The target was a 2'-5' RNA ligase superfamily-domain-containing protein from Coleophoma.

Target sequence: MQPLIITLRLNAATEAILTALRTRYFPRQLNHLSSHITLFHALPGTSQHLVSHQLQHVTSAMAAFTVQVSSPFAMGKKGVALNVVSSDIGSLHKQLLDAWKAEKIALTSQDDNVKKHAHVTVQNKVGEEVARKTLGELTAQWEPKMATAEGLRLWRYEQGGEWTFLEEFRFQDRNWARQ

Starting nanobody, numbered sequentially along the chain: QVQLQESGGGLVQAGGSLRLSCAASGGTLSNYYLAWFRQAPGKAREFAAGINWDDDSTDYEDSVKGRFTISRDNAKNTMYLQMNSLKPEDTAVYYCAAVPLLKYGGTSGLSGKAYWGKGTQVTVSS

Structure prediction before any mutation:
């Protein structure tokens, strides 16, 4: 059974901006995806119903929150990413991780600990000098941008690097000024 | 597979107006976010305006708010950018993009791939 992936959904305009960066910097022949912020990389495909249920449960009880798409950094020797900063990401990730552990879902080493850093990959699988040039360009040109985290997406990994979209789960609106 | 073609670019004096079109063929735009990006000489490509094809919500970069209006005609499968009060700083190649929204509905086979037009030049003379 193919593994499952969970990503954070941002507001559409920000996702379009980040996807444009991937179009520019990610090798064209390998660029199978729009921009994404991965929270869980390889959950067991056999757990899809349980995962979907917990995603719905958590998102129905959580309001949309602000993140900052922040500074670029080297992602190993072969890529560049942007930091995605918010304490709410850590809280969300911990809540989901605790739920997976309570349900005894088999976790890989990528997914079995609290995520300390979120990021969006702009470039990967390039030569080291290409990655260094990209990092220099983004450091000079990228200004940190505020964005809204609006929900979560569930995907199935496909061989060849494509992901099949399965389901979306929306956070609640923030409308406290009227209550 | 979606194909996008921009039109309506040209030369205009500062204070003037232009209307850009982005026509889509080869597929429906449901489940896509449509956007205009622009790239000035020597600068990075930047977001200008976008529209959610499913709910008509719109977004604008601060530098164009109040001057640019994005709209769509679903029957013609076409997005528009009305650009008023043009400034020399608006001179750029304008690109149309279609980025998947990926909504609940279980559309297997959607890969999250974005589509781009080839761009149309807008030149604003002082």
């Amino acid at each position: 059974m193919q593994p499952l992936i969970i990503t954070l959904r941002l507001n559409a305009a920000t996702e379009a901006i980040l996807t444009a960066l991937r179009t520019r910097y990610f090798p064209r022949q390998l660029n199978h995806l729009s921009s994404h912020i991965t929270l869980f990389h390889a959950l067991p495909g056999t757990s899809q119903h349980l995962v979907s249920h917990q995603l719905q449960h958590v998102t129905s009880a959580m309001a949309a929150f602000t993140v900052q798409v922040s500074s670029p950094f080297a992602m190993g020797k072969k890529g560049v990413a942007l930091n995605v900063v918010s304490s709410d990401i850590g809280s969300l990730h911990k809540q989901l991780l605790d739920a997976w552990k309570a349900e005894k879902i088999a976790l890989t080493s990528q997914d079995d600990n609290v995520k300390k850093h979120a990021h969006v990959t702009v470039q990967n699988k390039v030569g080291e000098e290409v990655a260094r040039k990209t990092l220099g360009e983004l450091t000079a040109q990228w200004e940190p941008k505020m964005a809204t985290a609006e929900g979560l997406r569930l995907w199935r990994y496909e061989q060849g690097g494509e992901w099949t979209f399965l389901e979306e789960f929306r956070f609640q609106d923030r409308n406290w000024a009227r209550q | 597979q979606v194909q996008l073609q921009e039109s309506g670019g040209g030369l205009v004096q500062a204070g003037g107006s232009l209307r850009l079109s982005c026509a889509a063929s080869g597929g429906t735009l449901s489940n896509y976010y449509l956007a205009w990006f622009r790239q000035a000489p020597g600068k990075a490509r930047e977001f200008a305006a976008g529209i959610n094809w499913d709910d008509d919500s719109t977004d604008y970069e601060d530098s164009v708010k109040g001057r640019f209006t994005i709209s769509r005609d679903n029957a013609k499968n076409t997005m528009y950018l009305q650009m008023n009060s043009l400034k020399p700083e608006d001179t750029a190649v304008y690109y149309c993009a279609a980025v998947p929204l990926l909504k609940y509905g279980g559309t297997s086979g959607l890969s999250g791939k974005a589509y781009w037009g080839k761009g149309t030049q807008v030149t604003v003379s002082s």

Every structure and binding outcome that follows came from prediction, and none was measured.

## Variant 1: positions 102, 109 and 111

We begin in the binder's CDR3 loop, with Leu102→Tyr, Gly109→Ser and Ser111→His. Leu102 had rested against the target's Arg153, Trp155 and Phe165, while the other two had no firm partners.

This variant was predicted to bind worse, so the starting design remained the parent sequence. Tyr102 hydrogen-bonded to target Ser34, and the loop gained backbone bonds to target Trp163 and Phe165, but binder Leu101 lost its backbone bond to target Arg153. Notice that new hydrogen bonds did not guarantee an improvement.

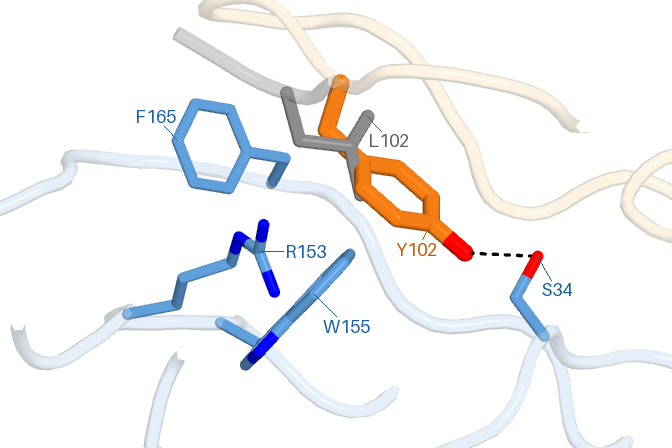
Leu102→Tyr beside target Ser34, Arg153, Trp155 and Phe165, with the old side chain gray, the new one orange and the target residues blue. Only one of the repeated predictions is pictured each time, with dashes for its possible hydrogen bonds; the description keeps to bonds found in a majority of the models.

## Variant 2: positions 52 and 108

Next came Asn52→Arg in CDR2 and Ser108→Pro. Asn52 had made no lasting contact, and Ser108 had only grazed target Phe165.

The pair was predicted to be advantageous and entered the parent sequence. The contacts did not explain why: Arg52 sat near the target's like-charged Arg9 and Arg170, and Pro108 found no steady partner.

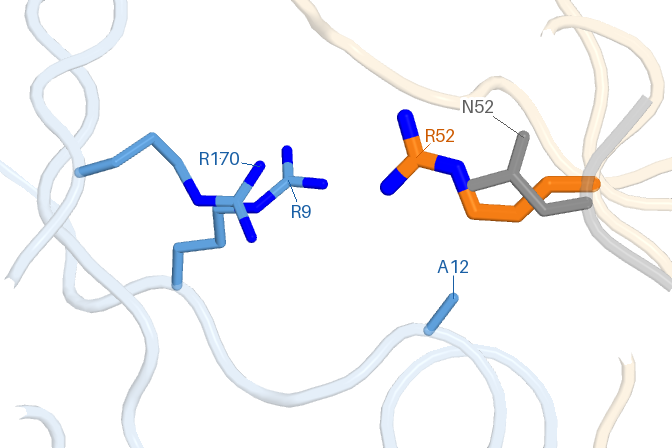
Asn52→Arg with target Arg9, Ala12 and Arg170.

## Variant 3: positions 59, 99 and 103

Here the edits were Asp59→Tyr, Val99→Asn and Lys103→Met. Asp59 had touched Ala13 on a target helix, and Val99 that helix's Ala16 and Thr19. Lys103 had skimmed target Arg9, Phe165 and Glu168.

Predicted binding was far worse, and the nanobody could not be placed reliably. Crowding target Ala13 or putting a polar group against target Ala16 may have hurt, but there were no trustworthy contacts to check.

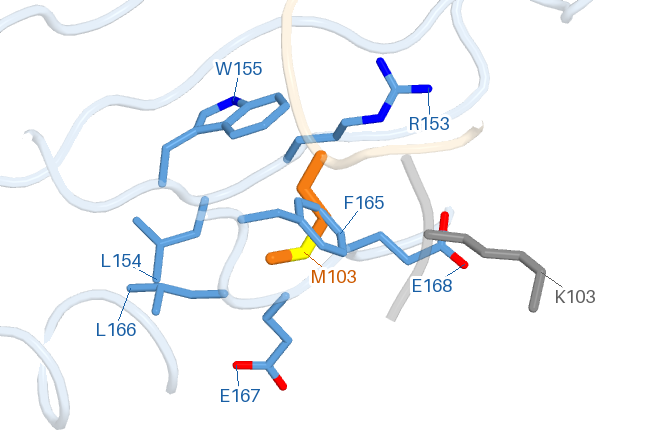
Lys103→Met, overlaid on the parent's pose, near target Arg153, Phe165 and Glu168.

## Variant 4: position 103

Now consider Lys103→Arg alone, which kept the positive charge where lysine had brushed target Arg9, Phe165 and Glu168.

The edit was predicted to be damaging and was dropped. Arginine still grazed target Phe165 and Glu168, but the backbone bond from binder Leu101 to target Arg153 disappeared. Perhaps the larger side chain nudged the neighboring backbone out of place.

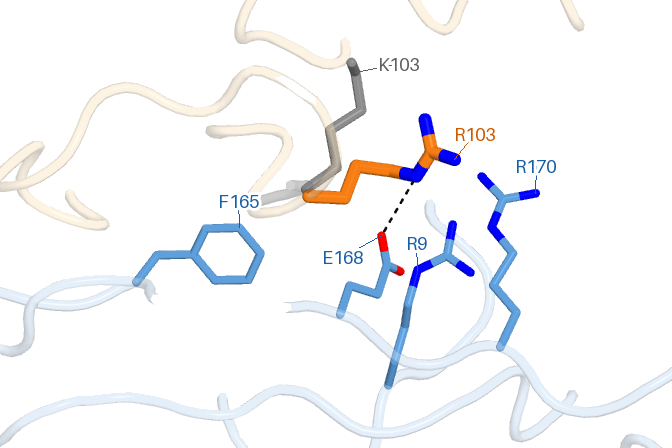
Lys103→Arg among target Arg9, Phe165, Glu168 and Arg170.

## Variant 5: positions 52 and 102

This variant combined Arg52→Met with Leu102→Tyr. Arg52 had been close to target Arg9 and Arg170. Leu102 had lain against target Arg153 and Trp155, with a backbone hydrogen bond to the former.

It was predicted to bind far worse. Met52 just reached target Ala12, while Tyr102 bonded to the backbone of target Ser34 and left Arg153, which also lost its bond to binder Leu101. Disengaging from that arginine plausibly outweighed any relief of charge repulsion, though neither edit was isolated.

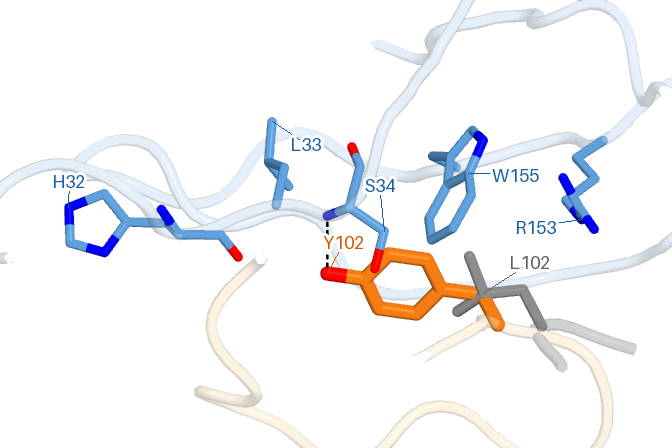
Leu102→Tyr with target His32, Leu33, Ser34, Arg153 and Trp155.

## Variant 6: positions 33, 102 and 114

Then came Tyr33→His, Leu102→Arg and Ala114→Glu. Tyr33, in CDR1, had covered target Ala12, Ala13 and Ala16. Leu102 had met target Arg153 and Trp155, and Ala114 had lightly touched target Thr19.

The set was predicted to be severely damaging, with no dependable binding arrangement. All three edits brought more polar side chains into the interface, and Arg102 might have been repelled by target Arg153.

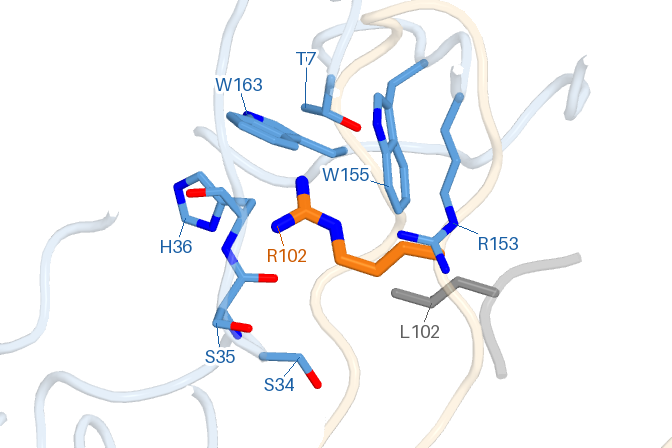
Leu102→Arg, superimposed on the parent's pose, near target Ser34, Arg153 and Trp155.

## Variant 7: positions 102, 104 and 114

What about Leu102→Pro, Tyr104→Pro and Ala114→Pro? Leu102 had engaged target Arg153 and Trp155. Tyr104 had only skimmed target Phe165 and Glu168, as Ala114 had target Thr19.

The variant was predicted to bind better and became the parent sequence. Pro102 nestled against target Arg153, Trp155 and Phe165, Pro104 against Phe165, and Pro114 against Thr19, although binder Leu101 lost its bond to target Arg153. Proline rings suit aromatic surfaces and restrict a loop's motion, so both effects may have helped. The credit belonged to the three together.

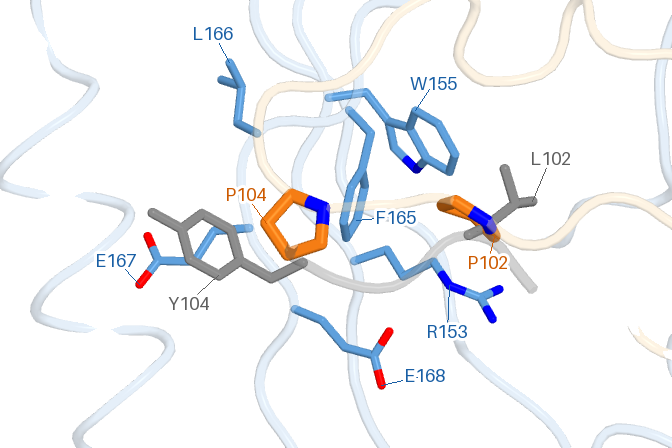
Leu102→Pro and Tyr104→Pro with target Arg153, Trp155 and Phe165.

## Variant 8: position 110

Leu110→Ser changed a residue that had made glancing contact with target His32 and Leu33.

It was predicted to be tolerated, without gain, and was not kept. Ser110 grazed target Trp163 and Phe165 instead, and binder Pro104 slipped off Phe165. The leucine had apparently contributed little.

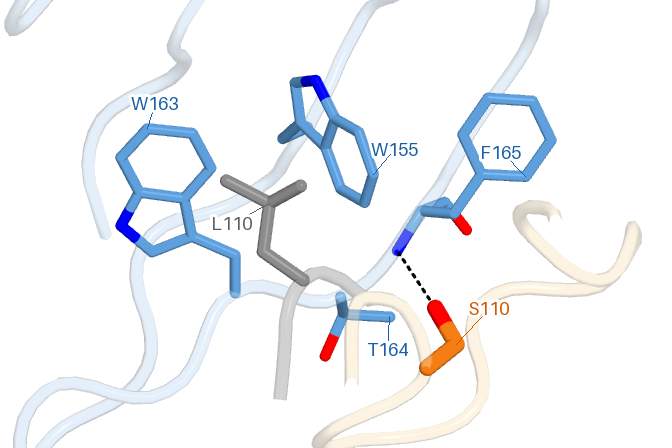
Leu110→Ser near target Trp155, Trp163 and Phe165, with the parent laid onto the variant's pose.

## Variant 9: position 99

With Val99→Phe we return to the target helix, where valine had been touching Ala16.

Predicted binding was better, and Phe99 joined the parent sequence. The ring spanned target Ala16 and Thr19, while binder Phe37 gave up its contact with Ala16. A small alanine leaves room above a helix, and the larger side chain probably filled it more completely.

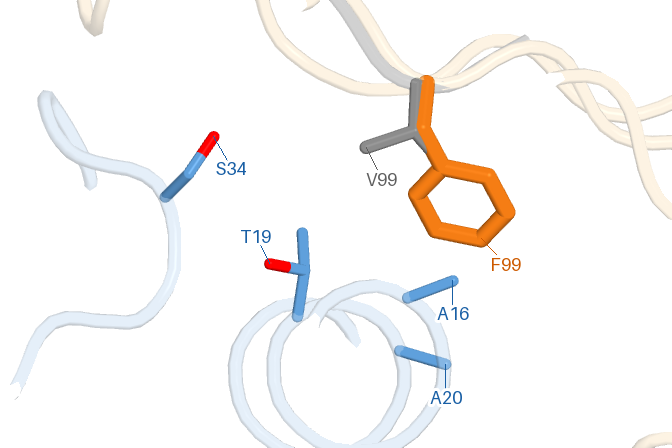
Val99→Phe with target Ala16, Thr19, Ala20 and Ser34.

## Variant 10: position 103

Lys103→Arg came up again, this time in a loop where lysine had brushed only target Phe165.

Predicted binding was essentially unchanged, so lysine stayed. Arginine made the same faint contact. The binder Leu101 bond lost in variant 4 had already gone in variant 7, which may be why the same edit now cost nothing.

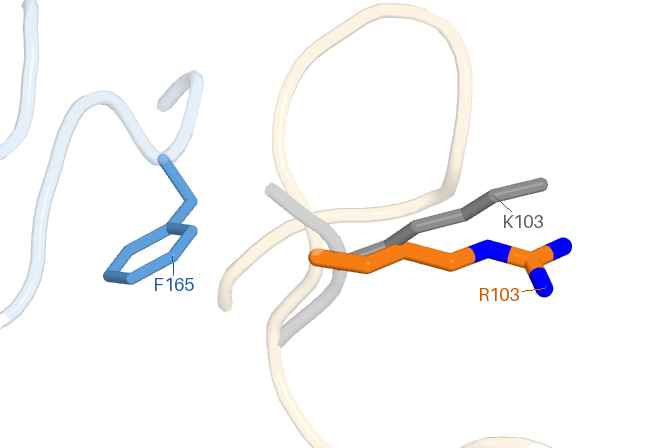
Lys103→Arg beside target Phe165.

## Variant 11: position 110

Leu110→Glu introduced a charge where leucine had by now settled against target Leu33, Trp155 and Trp163.

The edit was predicted to be tolerated, though it was not adopted. Glu110 scarcely reached target Trp163, and binder Pro108 picked up target Glu158. Taken with the serine result, this suggested that leucine was dispensable, however well seated it looked.

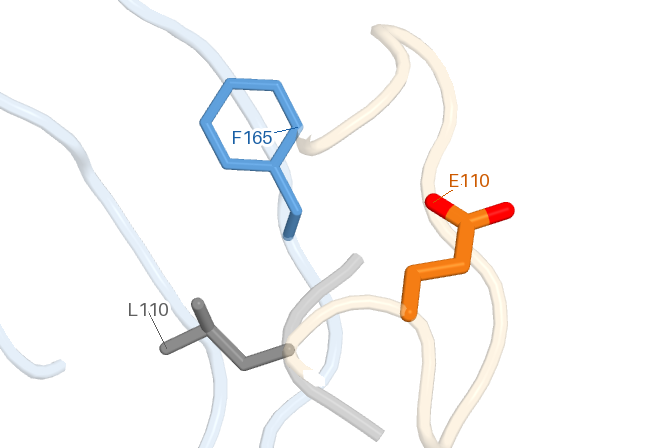
Leu110→Glu near target Phe165, with the parent overlaid on the variant's pose.

## Variant 12: positions 102, 104 and 109

The next edits were Pro102→Val, Pro104→Tyr and Gly109→Val. Pro102 had contacted target Arg153, Trp155 and Phe165, sharing the last with Pro104. Gly109 had formed a backbone-to-backbone hydrogen bond with target Trp163.

Together they were predicted to be highly damaging. Val102 kept the aromatic contacts but lost target Arg153, Tyr104 still met Phe165, and Val109 had no stable partner. Removing two prolines may have loosened the loop, although the edits were not separated.

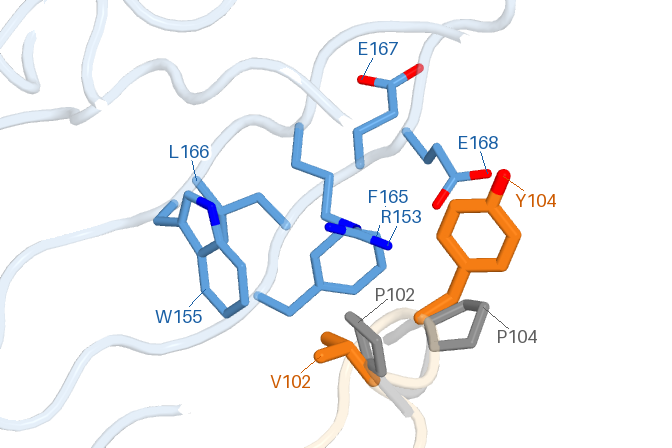
Pro102→Val and Pro104→Tyr with target Arg153, Trp155 and Phe165.

## Variant 13: positions 59, 99 and 102

Asp59→Ile, Phe99→Leu and Pro102→Val spanned both target surfaces. On the helix, Asp59 had met target Ala13, and Phe99 target Ala16 and Thr19. On the strands, Pro102 had met target Arg153, Trp155 and Phe165.

This nanobody was predicted to bind far worse, and its placement was too uncertain to read contacts from. All three replacements were hydrophobic, which hinted that shape mattered as well as greasiness.

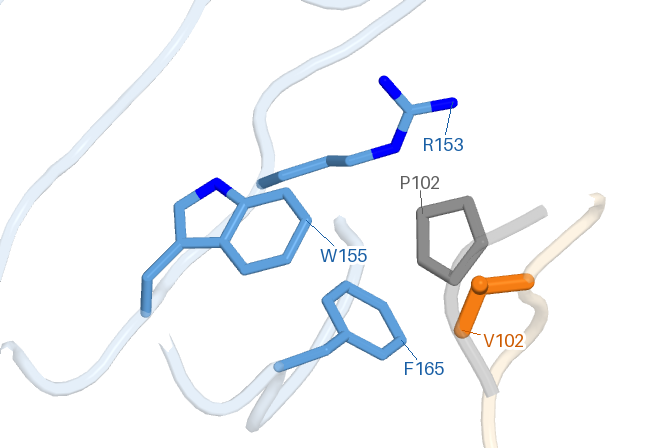
Pro102→Val, placed on the parent's pose, beside target Arg153, Trp155 and Phe165.

## Variant 14: positions 107, 108 and 109

Three neighbors changed at once: Thr107→Asn, Pro108→Thr and Gly109→Val. Thr107 had lacked a regular partner, Pro108 had skimmed target Glu162, Trp163 and Thr164, and Gly109 had bonded to the backbone of Trp163.

The variant was predicted to bind about as well as the parent sequence, which was retained. Asn107 stayed free, Thr108 made only light contacts, and Val109 traded the hydrogen bond for contact with target Glu162. This stretch seemed adaptable, pointing tentatively to positions 102 and 104 for the loss in variant 12.

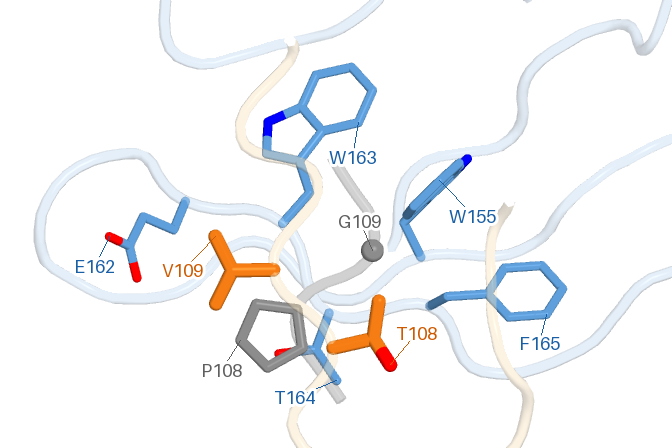
Gly109→Val and Pro108→Thr with target Glu162, Trp163, Thr164 and Phe165.

## Variant 15: positions 99, 102 and 109

Now take Phe99→Asn, Pro102→Asp and Gly109→Ala. Phe99 had covered target Ala16 and Thr19, Pro102 had sat against target Arg153, Trp155 and Phe165, and Gly109 had bonded to target Trp163.

The prediction was for much worse binding. Asp102 kept proline's partners and even formed a salt bridge with target Arg153, but Asn99 lost Thr19 and Ala109 lost the backbone bond. The charge pair probably could not repay the loss of nonpolar surface and loop stiffness.

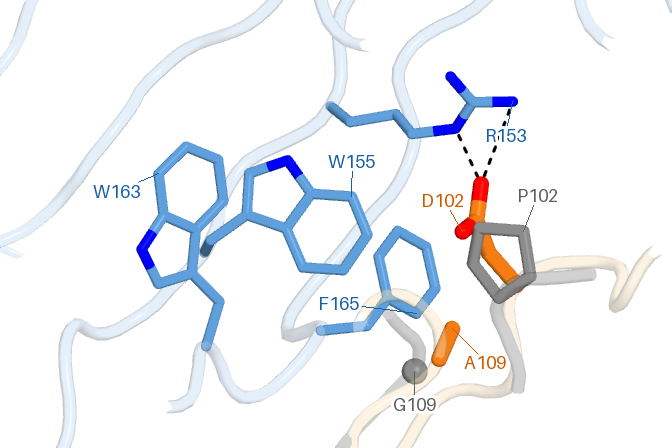
Pro102→Asp and Gly109→Ala with target Arg153, Trp155, Trp163 and Phe165.

## Variant 16: position 111

Ser111→Val replaced a serine that had leaned on target Glu162.

It was predicted to be tolerated, with no advantage, and serine remained. Val111 contacted target Trp155 and made a backbone hydrogen bond to target Ser34, apparently an even exchange.

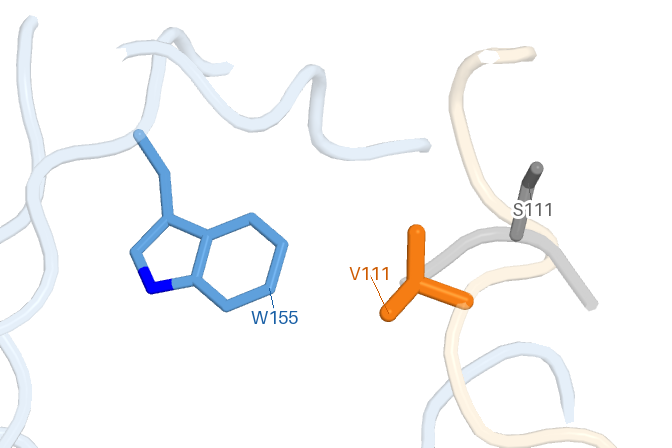
Ser111→Val beside target Trp155, with the parent superimposed on the variant's pose.

## What the predictions favored

The best design was variant 9, carrying Asn52→Arg, Val99→Phe, Leu102→Pro, Tyr104→Pro, Ser108→Pro and Ala114→Pro. It was predicted to bind far better than the start, with a confidently modelled interface.

Its sequence: QVQLQESGGGLVQAGGSLRLSCAASGGTLSNYYLAWFRQAPGKAREFAAGIRWDDDSTDYEDSVKGRFTISRDNAKNTMYLQMNSLKPEDTAVYYCAAFPLPKPGGTPGLSGKPYWGKGTQVTVSS

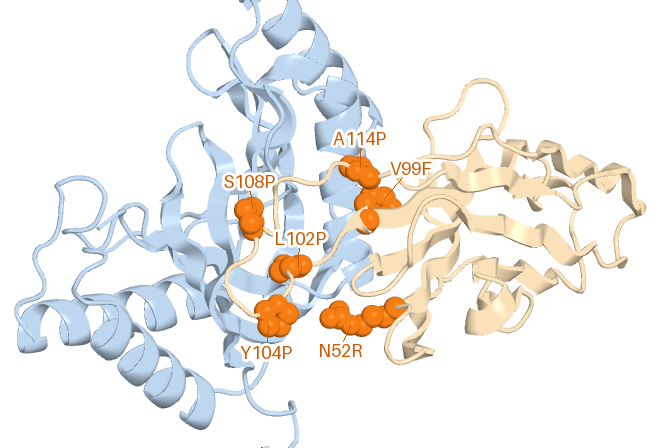
The whole final complex, with the target pale blue, the binder pale orange and side chains that differ from the start as orange spheres.

So what did this target want? The predictions favored aromatic cover for its alanine-rich helix, supplied by binder Tyr33, Phe99 and the framework's Phe37, Phe47 and Trp116, with Asp59 and Pro114 alongside. Phenylalanine at 99 was the only gain traced to a single edit. Against the target's Arg153, Trp155 and Phe165, they favored compact, rigid prolines at binder positions 102 and 104, though these were never tested alone. Arg52 and Pro108 helped as a pair, for unclear reasons.

Binder positions 107 to 111 accepted several substitutions without benefit, and arginine at 103 was neutral at best. The combinations to avoid, by these predictions, were those that put asparagine or leucine at 99, replaced Tyr33 or Asp59, or put tyrosine, arginine, valine or aspartate at 102, even when they offered a new hydrogen bond or salt bridge.